Swaps in a minibinder against FlaF

The target was the flagellar biosynthesis regulatory protein FlaF from Ahrensia sp. R2A130.

Target sequence: MIMGQFGYAETNANSGKAARAGERALLRQSIDLLKLAKEQGTQSKAAVEAVYFTNRLWTAFIEDLGGEENRLEPTLRANLISIGISILRSTGRIREGDETAIDEIVEVSGIILDGLR

Starting binder sequence: MTKEKLKEFFKKNPKVLKILKRAYPELDEDELVELLLAAKELIEAGKLSESDFKKIIRFNVNNAESGDFSEEEIKESLEEFFDFFLNN

Structure prediction before any mutation:
Amino acid sequence: MIMGQFGYAETNANSGKAARAGERALLRQSIDLLKLAKEQGTQSKAAVEAVYFTNRLWTAFIEDLGGEENRLEPTLRANLISIGISILRSTGRIREGDETAIDEIVEVSGIILDGLR
Amino acid sequence: MTKEKLKEFFKKNPKVLKILKRAYPELDEDELVELLLAAKELIEAGKLSESDFKKIIRFNVNNAESGDFSEEEIKESLEEFFDFFLNN
């Protein structure tokens, strides 16, 4: 379960490295699905799948970042939570037919992916 | 950049503060200041580009509730903030 992997992986330095690898893989999958959604159009089945996956990913990420057991620096946590909320709002724009929201999410997700290295 | 200098900027530019706080609704002013100071440190260390920083801030602002501000007012306020923040 994607949500379980995020929560499980944030326990120590070695788990932190594994958690970053898992988070990178999921974020890459979100980006790939969104790119396919752009190719097929915001009303396509691909767009429904991309929005669904992206929403579940970021909901899980935000929930984990907000947990009392999360050991990330408070400033980094707050920044990632805010980005996640913005992504969730942007997927709503995709459902409404706004193709530019796809490009925006892909761009920001790429910046986050680079930061997880 | 210092906490005091950034807080002084927000005091003189309350519209900028209001716009940024709407983009970061979980943060009070002190927390927002700390987030921005941390981002500045990353930029100075070469770990975050100025361009990527601007993209993130614009993304969060554009997806926030605009309230009483027009699109042009938001754009102008962000340019004023970036000019101050990235050059100090």
């Amino acid at each position: 379960m994607i949500m379980g992997q995020f929560g499980y992986a944030e326990t120590n330095a070695n788990s932190g490295k594994a958690a970053r690898a898992g988070e990178r893989a999921l974020l890459r999958q979100s980006i790939d699905l969104l790119k396919l959604a752009k190719e097929q159009g915001t009303q396509s089945k691909a767009a429904v799948e991309a929005v669904y996956f992206t929403n579940r990913l970021w909901t899980a990420f935000i929930e984990d970042l907000g947990g009392e057991e999360n050991r990330l620096e408070p400033t980094l946590r707050a920044n990632l939570i805010s980005i996640g909320i913005s992504i969730l709002r942007s997927t709503g724009r995709i459902r409404e037919g706004d193709e530019t929201a796809i490009d925006e999410i892909v761009e920001v997700s790429g910046i986050i992916l680079d930061g997880l290295r | 950049m210092t906490k005091e200098k950034l807080k002084e900027f927000f005091k003189k530019n309350p519209k900028v503060l209001k716009i940024l706080k709407r983009a970061y609704p979980e943060l009070d002013e002190d927390e927002l200041v700390e987030l921005l100071l941390a981002a500045k440190e990353l930029i100075e260390a070469g770990k975050l580009s100025e361009s990527d920083f601007k993209k993130i801030i614009r993304f969060n602002v554009n997806n926030a509730e605009s309230g009483d501000f027009s699109e042009e007012e938001i754009k102008e306020s962000l340019e004023e903030f970036f000019d101050f923040f990235l050059n100090n």

All structures and binding outcomes here were predicted by computation, and none was measured.

Step 1. D68P replaced an acidic residue in a binder loop with proline. The starting design had no reliable placement on the target, so D68 had no identifiable partner. For binding to the target, the swap was predicted to be about neutral. The placement remained uncertain, suggesting that restricting the backbone here did little for recognition. The starting sequence stayed as the working design.

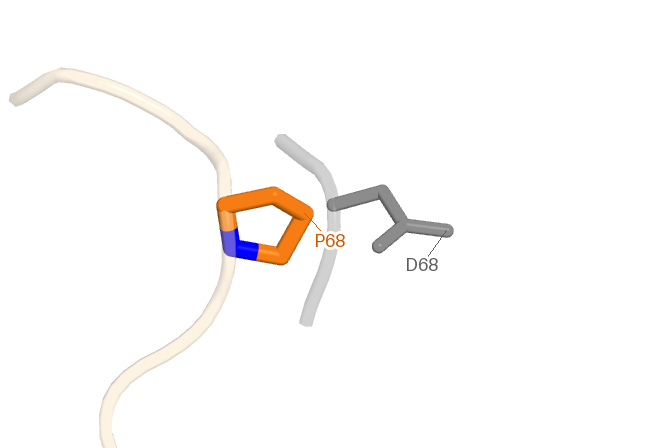
Binder swap D68P, with no target residue near enough to draw; close-ups show the old side chain in gray, the new one in orange and target residues in blue. Here and below, any dashes link polar atoms that lie close in one sampled model; the text follows the consensus of the predictions, so the two can differ.

Step 2. E34K and L35F reversed a charge and enlarged a hydrophobic side chain in the binder's third helix. Neither original residue had known contacts. The pair was computed to leave binding essentially unaltered. The binder still had no dependable position, and the separate effects of the swaps could not be told apart. Neither was kept.

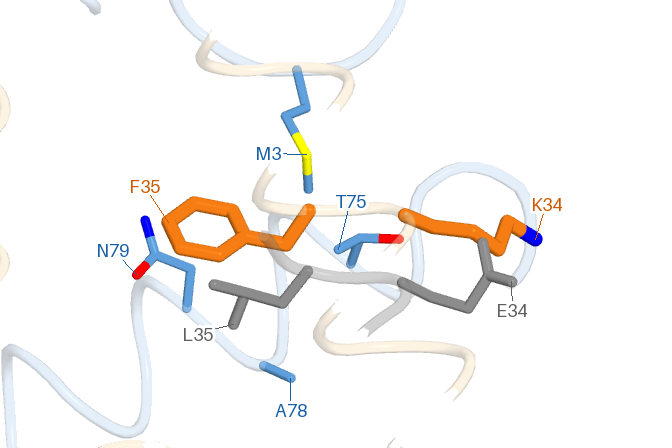
Binder swaps E34K and L35F, with target M3, T75, A78 and N79.

Step 3. E26L, in a loop, and D52Y, in the fourth helix, each exchanged an acidic binder residue for a more hydrophobic one. What E26 and D52 touched was unresolved. Versus the working design, this variant was predicted to bind worse. No trustworthy interface emerged to show which swap was responsible, and both were dropped.

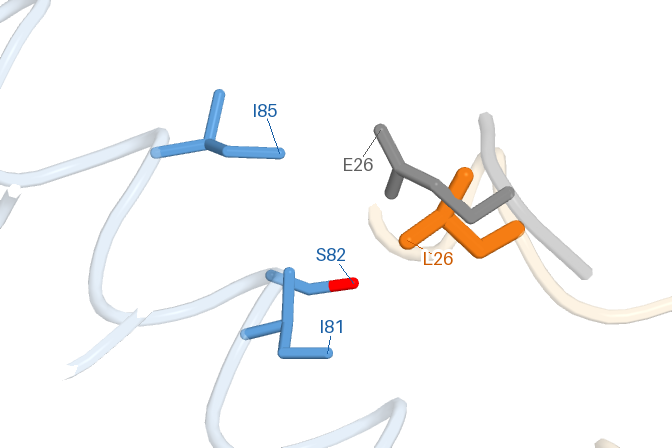
Binder swap E26L, with target I81, S82 and I85.

Step 4. N60A cut an asparagine in the binder's fourth helix, with no established partner, back to a methyl group. When it was introduced, the modelled complex was weaker. Alanine cannot make side-chain hydrogen bonds, so the amide may have been useful, although the uncertain docking could not confirm this. N60 was retained.

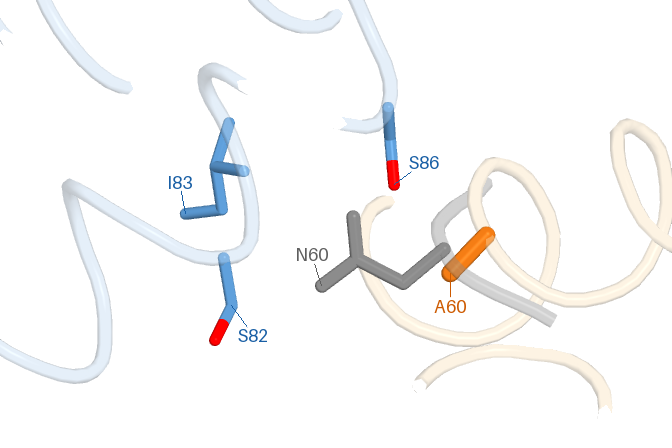
Binder swap N60A, with target S82, I83 and S86.

Step 5. Y24H put a smaller, more polar ring in a binder loop, and D52F put an aromatic ring in the fourth helix. Neither Y24 nor D52 had assignable contacts. Together these swaps weakened predicted binding, and the pose stayed unsettled. Both variants with an aromatic residue at 52 had now lost ground, but each carried another swap, so the position could not be blamed alone. The pair was discarded.

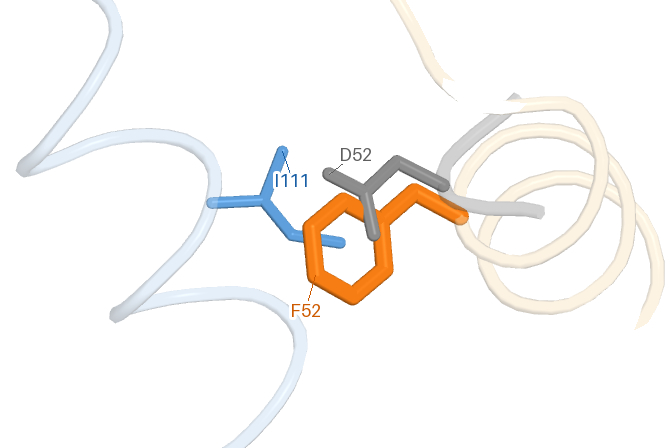
Binder swap D52F, with target I111.

Step 6. N60S and N63S shortened two asparagines about a turn apart on the binder's fourth helix, both without defined partners. The pair was predicted to be detrimental to binding, and again no clear interface formed. Serine can hydrogen-bond but has less reach than asparagine, which may have mattered at either position. The working design did not change.

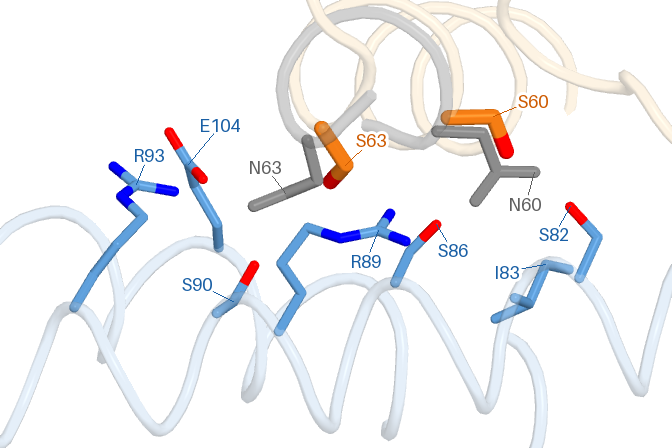
Binder swaps N60S and N63S, with target S82, I83, S86, R89, S90, R93 and E104.

Step 7. A23L added bulk to the binder's second helix, while K55R changed the shape of a positive side chain in the fourth. The contacts of A23 and K55 were unknown. The computed result was weaker binding to the target. With the binder's position still in doubt, there were no contacts to explain the loss, and neither swap went forward.

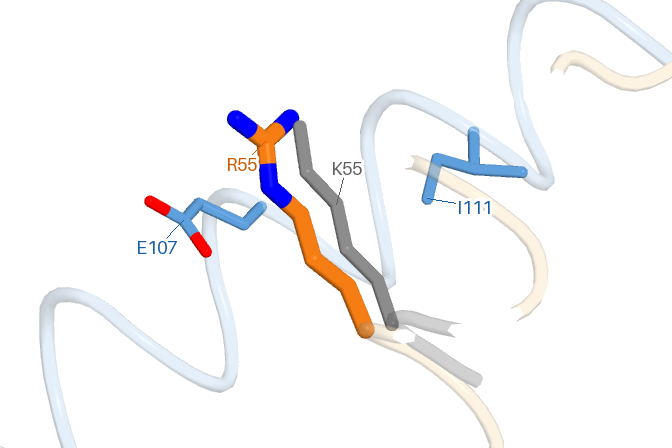
Binder swap K55R, with target E107 and I111.

Step 8. Y24I replaced the binder's loop tyrosine, still without an identified partner, with a branched aliphatic residue. This variant was expected to bind worse than the working design. It gave no reliable pose, but because the swap came alone, it suggested that tyrosine's ring or hydroxyl offered something that isoleucine lacked. Y24 stayed.

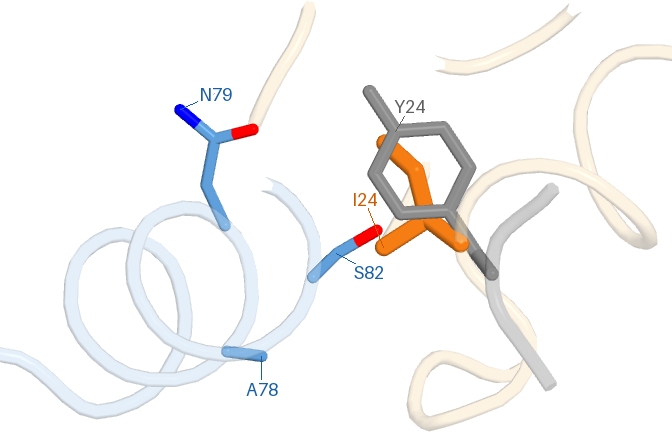
Binder swap Y24I, with target A78, N79 and S82.

Step 9. N63I exchanged an amide in the binder's fourth helix for a hydrophobic group of similar size. N63 had no resolved contacts. With isoleucine in place, the predicted complex was weaker and its arrangement still unclear. Taken with step 6, this was consistent with a preference for asparagine's combination of polarity and reach. The swap was rejected.

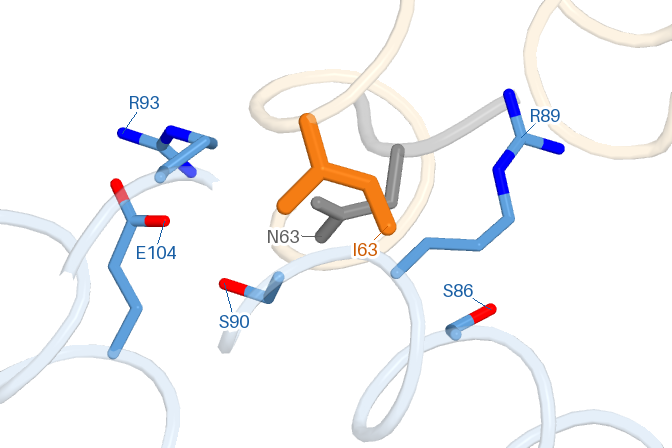
Binder swap N63I, with target S86, R89, S90, R93 and E104.

Step 10. E34D shortened an acidic side chain in the binder's third helix, where no target partner had been established. This conservative swap left predicted binding about as it was, and the docking remained ambiguous. Together with step 2, it suggested little sensitivity to the side chain at 34, at least in this background. It was not adopted.

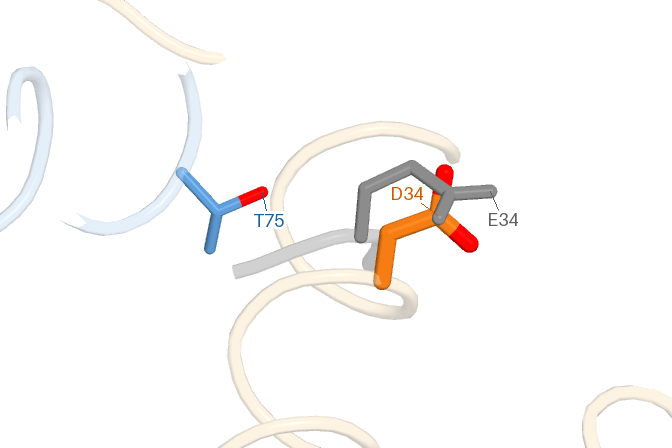
Binder swap E34D, with target T75.

Step 11. I56P and F59Y altered two hydrophobic residues in the binder's fourth helix, neither with known contacts. For binding, the combination was computed to be detrimental. No credible pose resulted. Proline lacks the backbone NH that a helix needs and may have distorted this one, though the added hydroxyl at 59 could also have contributed. Both were set aside.

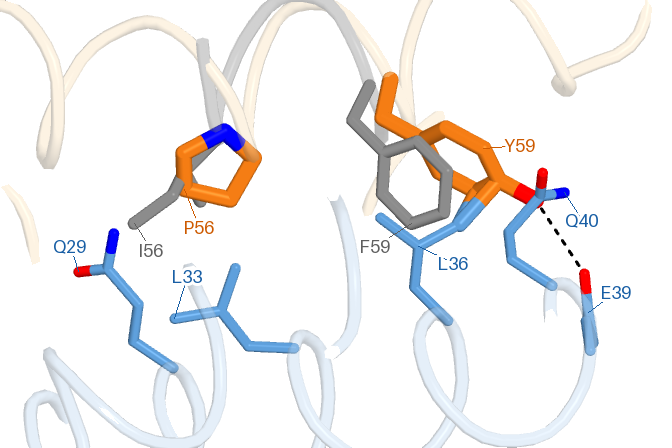
Binder swaps I56P and F59Y, with the old binder laid onto the new pose and target Q29, L33, L36, E39 and Q40 drawn.

Step 12. L27M put a more flexible hydrophobic side chain into a binder loop, at a position whose contacts were undetermined. Computed binding was practically unchanged. The binder remained without a firm placement, and the similar chemistry of leucine and methionine may explain the indifference. The working design was still the starting sequence.

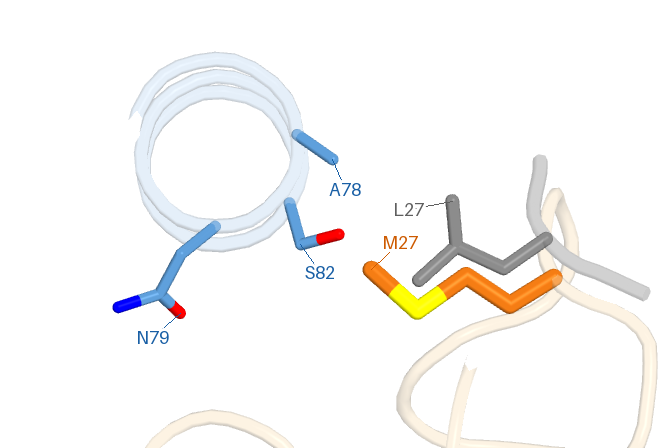
Binder swap L27M, with target A78, N79 and S82.

Step 13. E26N replaced the binder's loop glutamate with a shorter, neutral amide, and L35V trimmed a side chain in the third helix. Neither old residue had a known partner. Versus the working design, the pair was predicted to bind far better, and a defined interface appeared. Binder N26 hydrogen-bonded to the backbone of target A78 and to S82, and nestled against I81, S82 and I85. Binder V35 rested on target T75 and N79. Asparagine can donate a hydrogen bond to a backbone carbonyl, which neither charged glutamate nor the leucine of step 3 can do. Valine may have fitted this helical surface more closely than leucine or phenylalanine. Neither swap was tried alone, so the credit could not be divided. Both entered the working design.

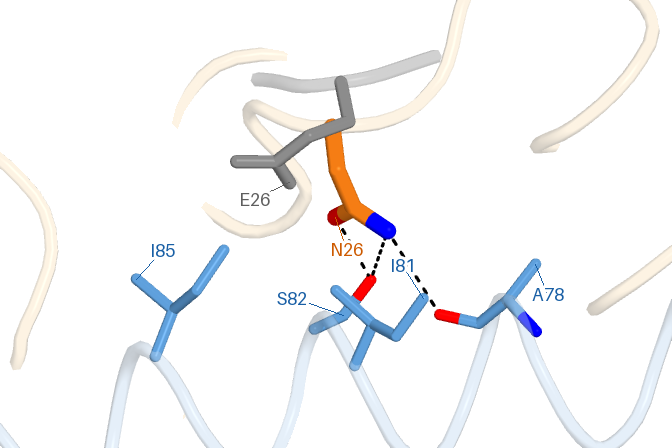
Binder swap E26N, with target A78, I81, S82 and I85.

Step 14. P25K changed the binder's loop proline, which lay against target I85. When lysine was introduced, the modelled complex was much weaker. K25 sat close to the like charge of target R89, and the contact with I85 was gone. Next door, binder N26 lost its hydrogen bond to the A78 backbone and its packing against I81 and S82. Proline had probably held the loop in shape for N26, with charge repulsion adding to the cost of replacing it. P25 was retained.

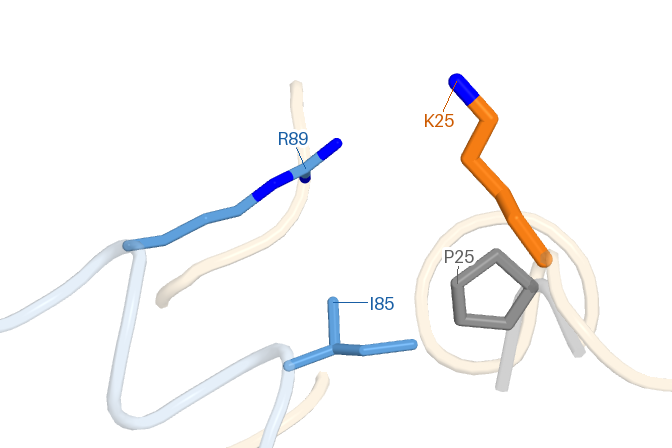
Binder swap P25K, with target I85 and R89.

Step 15. N62K placed a positive charge in the binder's fourth helix, where N62 had made no consistent contact with the target. This swap strengthened predicted binding. K62 formed a salt bridge with target E104 and lay along both E104 and R93. It too had an arginine nearby, but unlike K25 it had an acidic partner, which apparently outweighed the repulsion. K62 joined the working design.

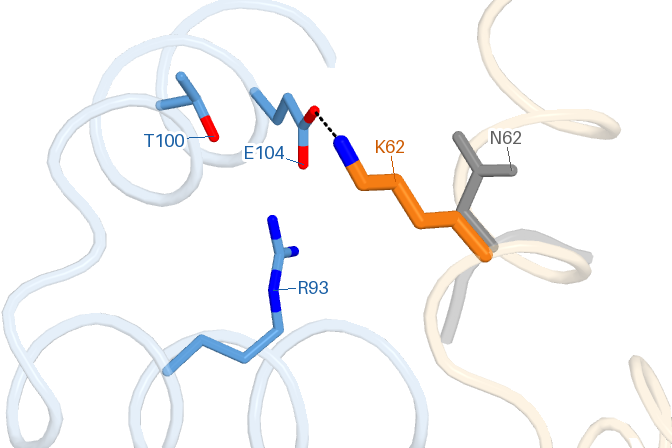
Binder swap N62K, with target R93, T100 and E104.

Step 16. L42R replaced a leucine in the binder's third helix that had no persistent contact with the target. For binding, the swap was predicted to be beneficial. R42 only grazed target G115, too slight a contact to explain the gain. It was carried forward.

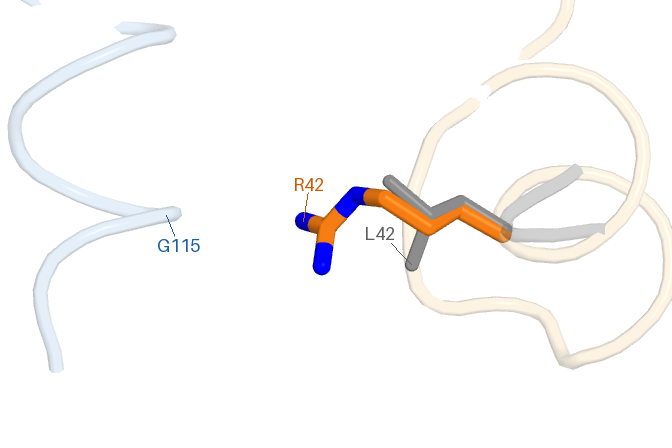
Binder swap L42R, with target G115.

Step 17. A39Q put a longer, polar side chain in the binder's third helix, where A39 had not steadily engaged the target. The computed outcome was tighter binding. Q39 just brushed target N79, while a backbone hydrogen bond between binder N63 and target R89 disappeared. These changes did not account for the improvement. The swap was kept.

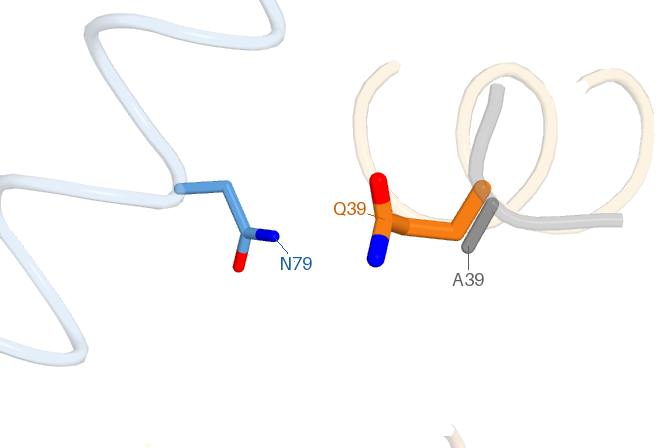
Binder swap A39Q, with target N79.

The best design overall carried E26N, L35V, A39Q, L42R and N62K. It was predicted to bind far better than the start, with a confidently modelled interface.

Final binder sequence: MTKEKLKEFFKKNPKVLKILKRAYPNLDEDELVEVLLAQKERIEAGKLSESDFKKIIRFNVKNAESGDFSEEEIKESLEEFFDFFLNN

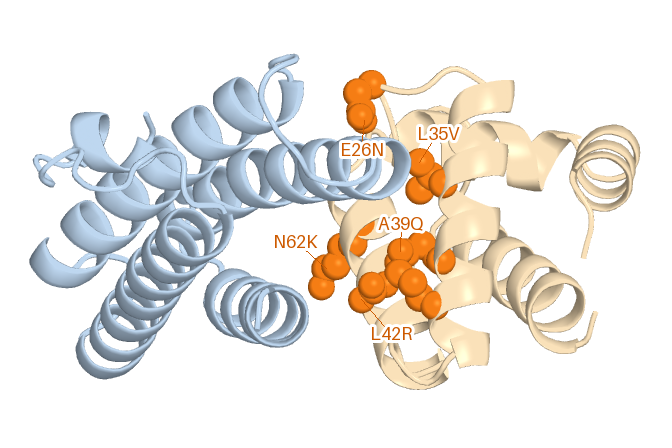
The final complex, with the target in pale blue, the binder in pale orange and the side chains that differ from the start as orange spheres.

The predictions favored a binder covering the target's helical surface from T75 to R93 and from E104 to I111. On one side, the binder's loop carried the interface: Y24 against target S82, a rigid P25 against I85, and a short amide at 26 bonding to S82 and the A78 backbone. Beside it, small nonpolar side chains suited the third helix, with binder V35 on target T75 and N79, and binder A38 on T75.

The binder's fourth helix supplied the hydrophobic center. I56 met target I83, V108 and I111, while F59 lay among target S86, I87, S90, E104, I105 and V108. Around these, the models favored polar side chains. Binder N60 hydrogen-bonded to target S86, and binder N63 bonded to target R93 while resting on S86 and S90, which may explain the earlier losses at those positions. Binder lysines 55 and 62 paired with target E107 and E104, respectively, and binder D52 and K55 both touched target I111. Q39 and R42 were also favored, for reasons the contacts did not reveal.

The predictions argued most strongly against trading P25 for a flexible, positive residue near target R89. They also disfavored isoleucine at binder positions 24 and 63 and alanine at 60. Aromatic residues at 52 and proline at 56 looked best avoided too, although those were seen only alongside other swaps and before the binder had a settled position on the target.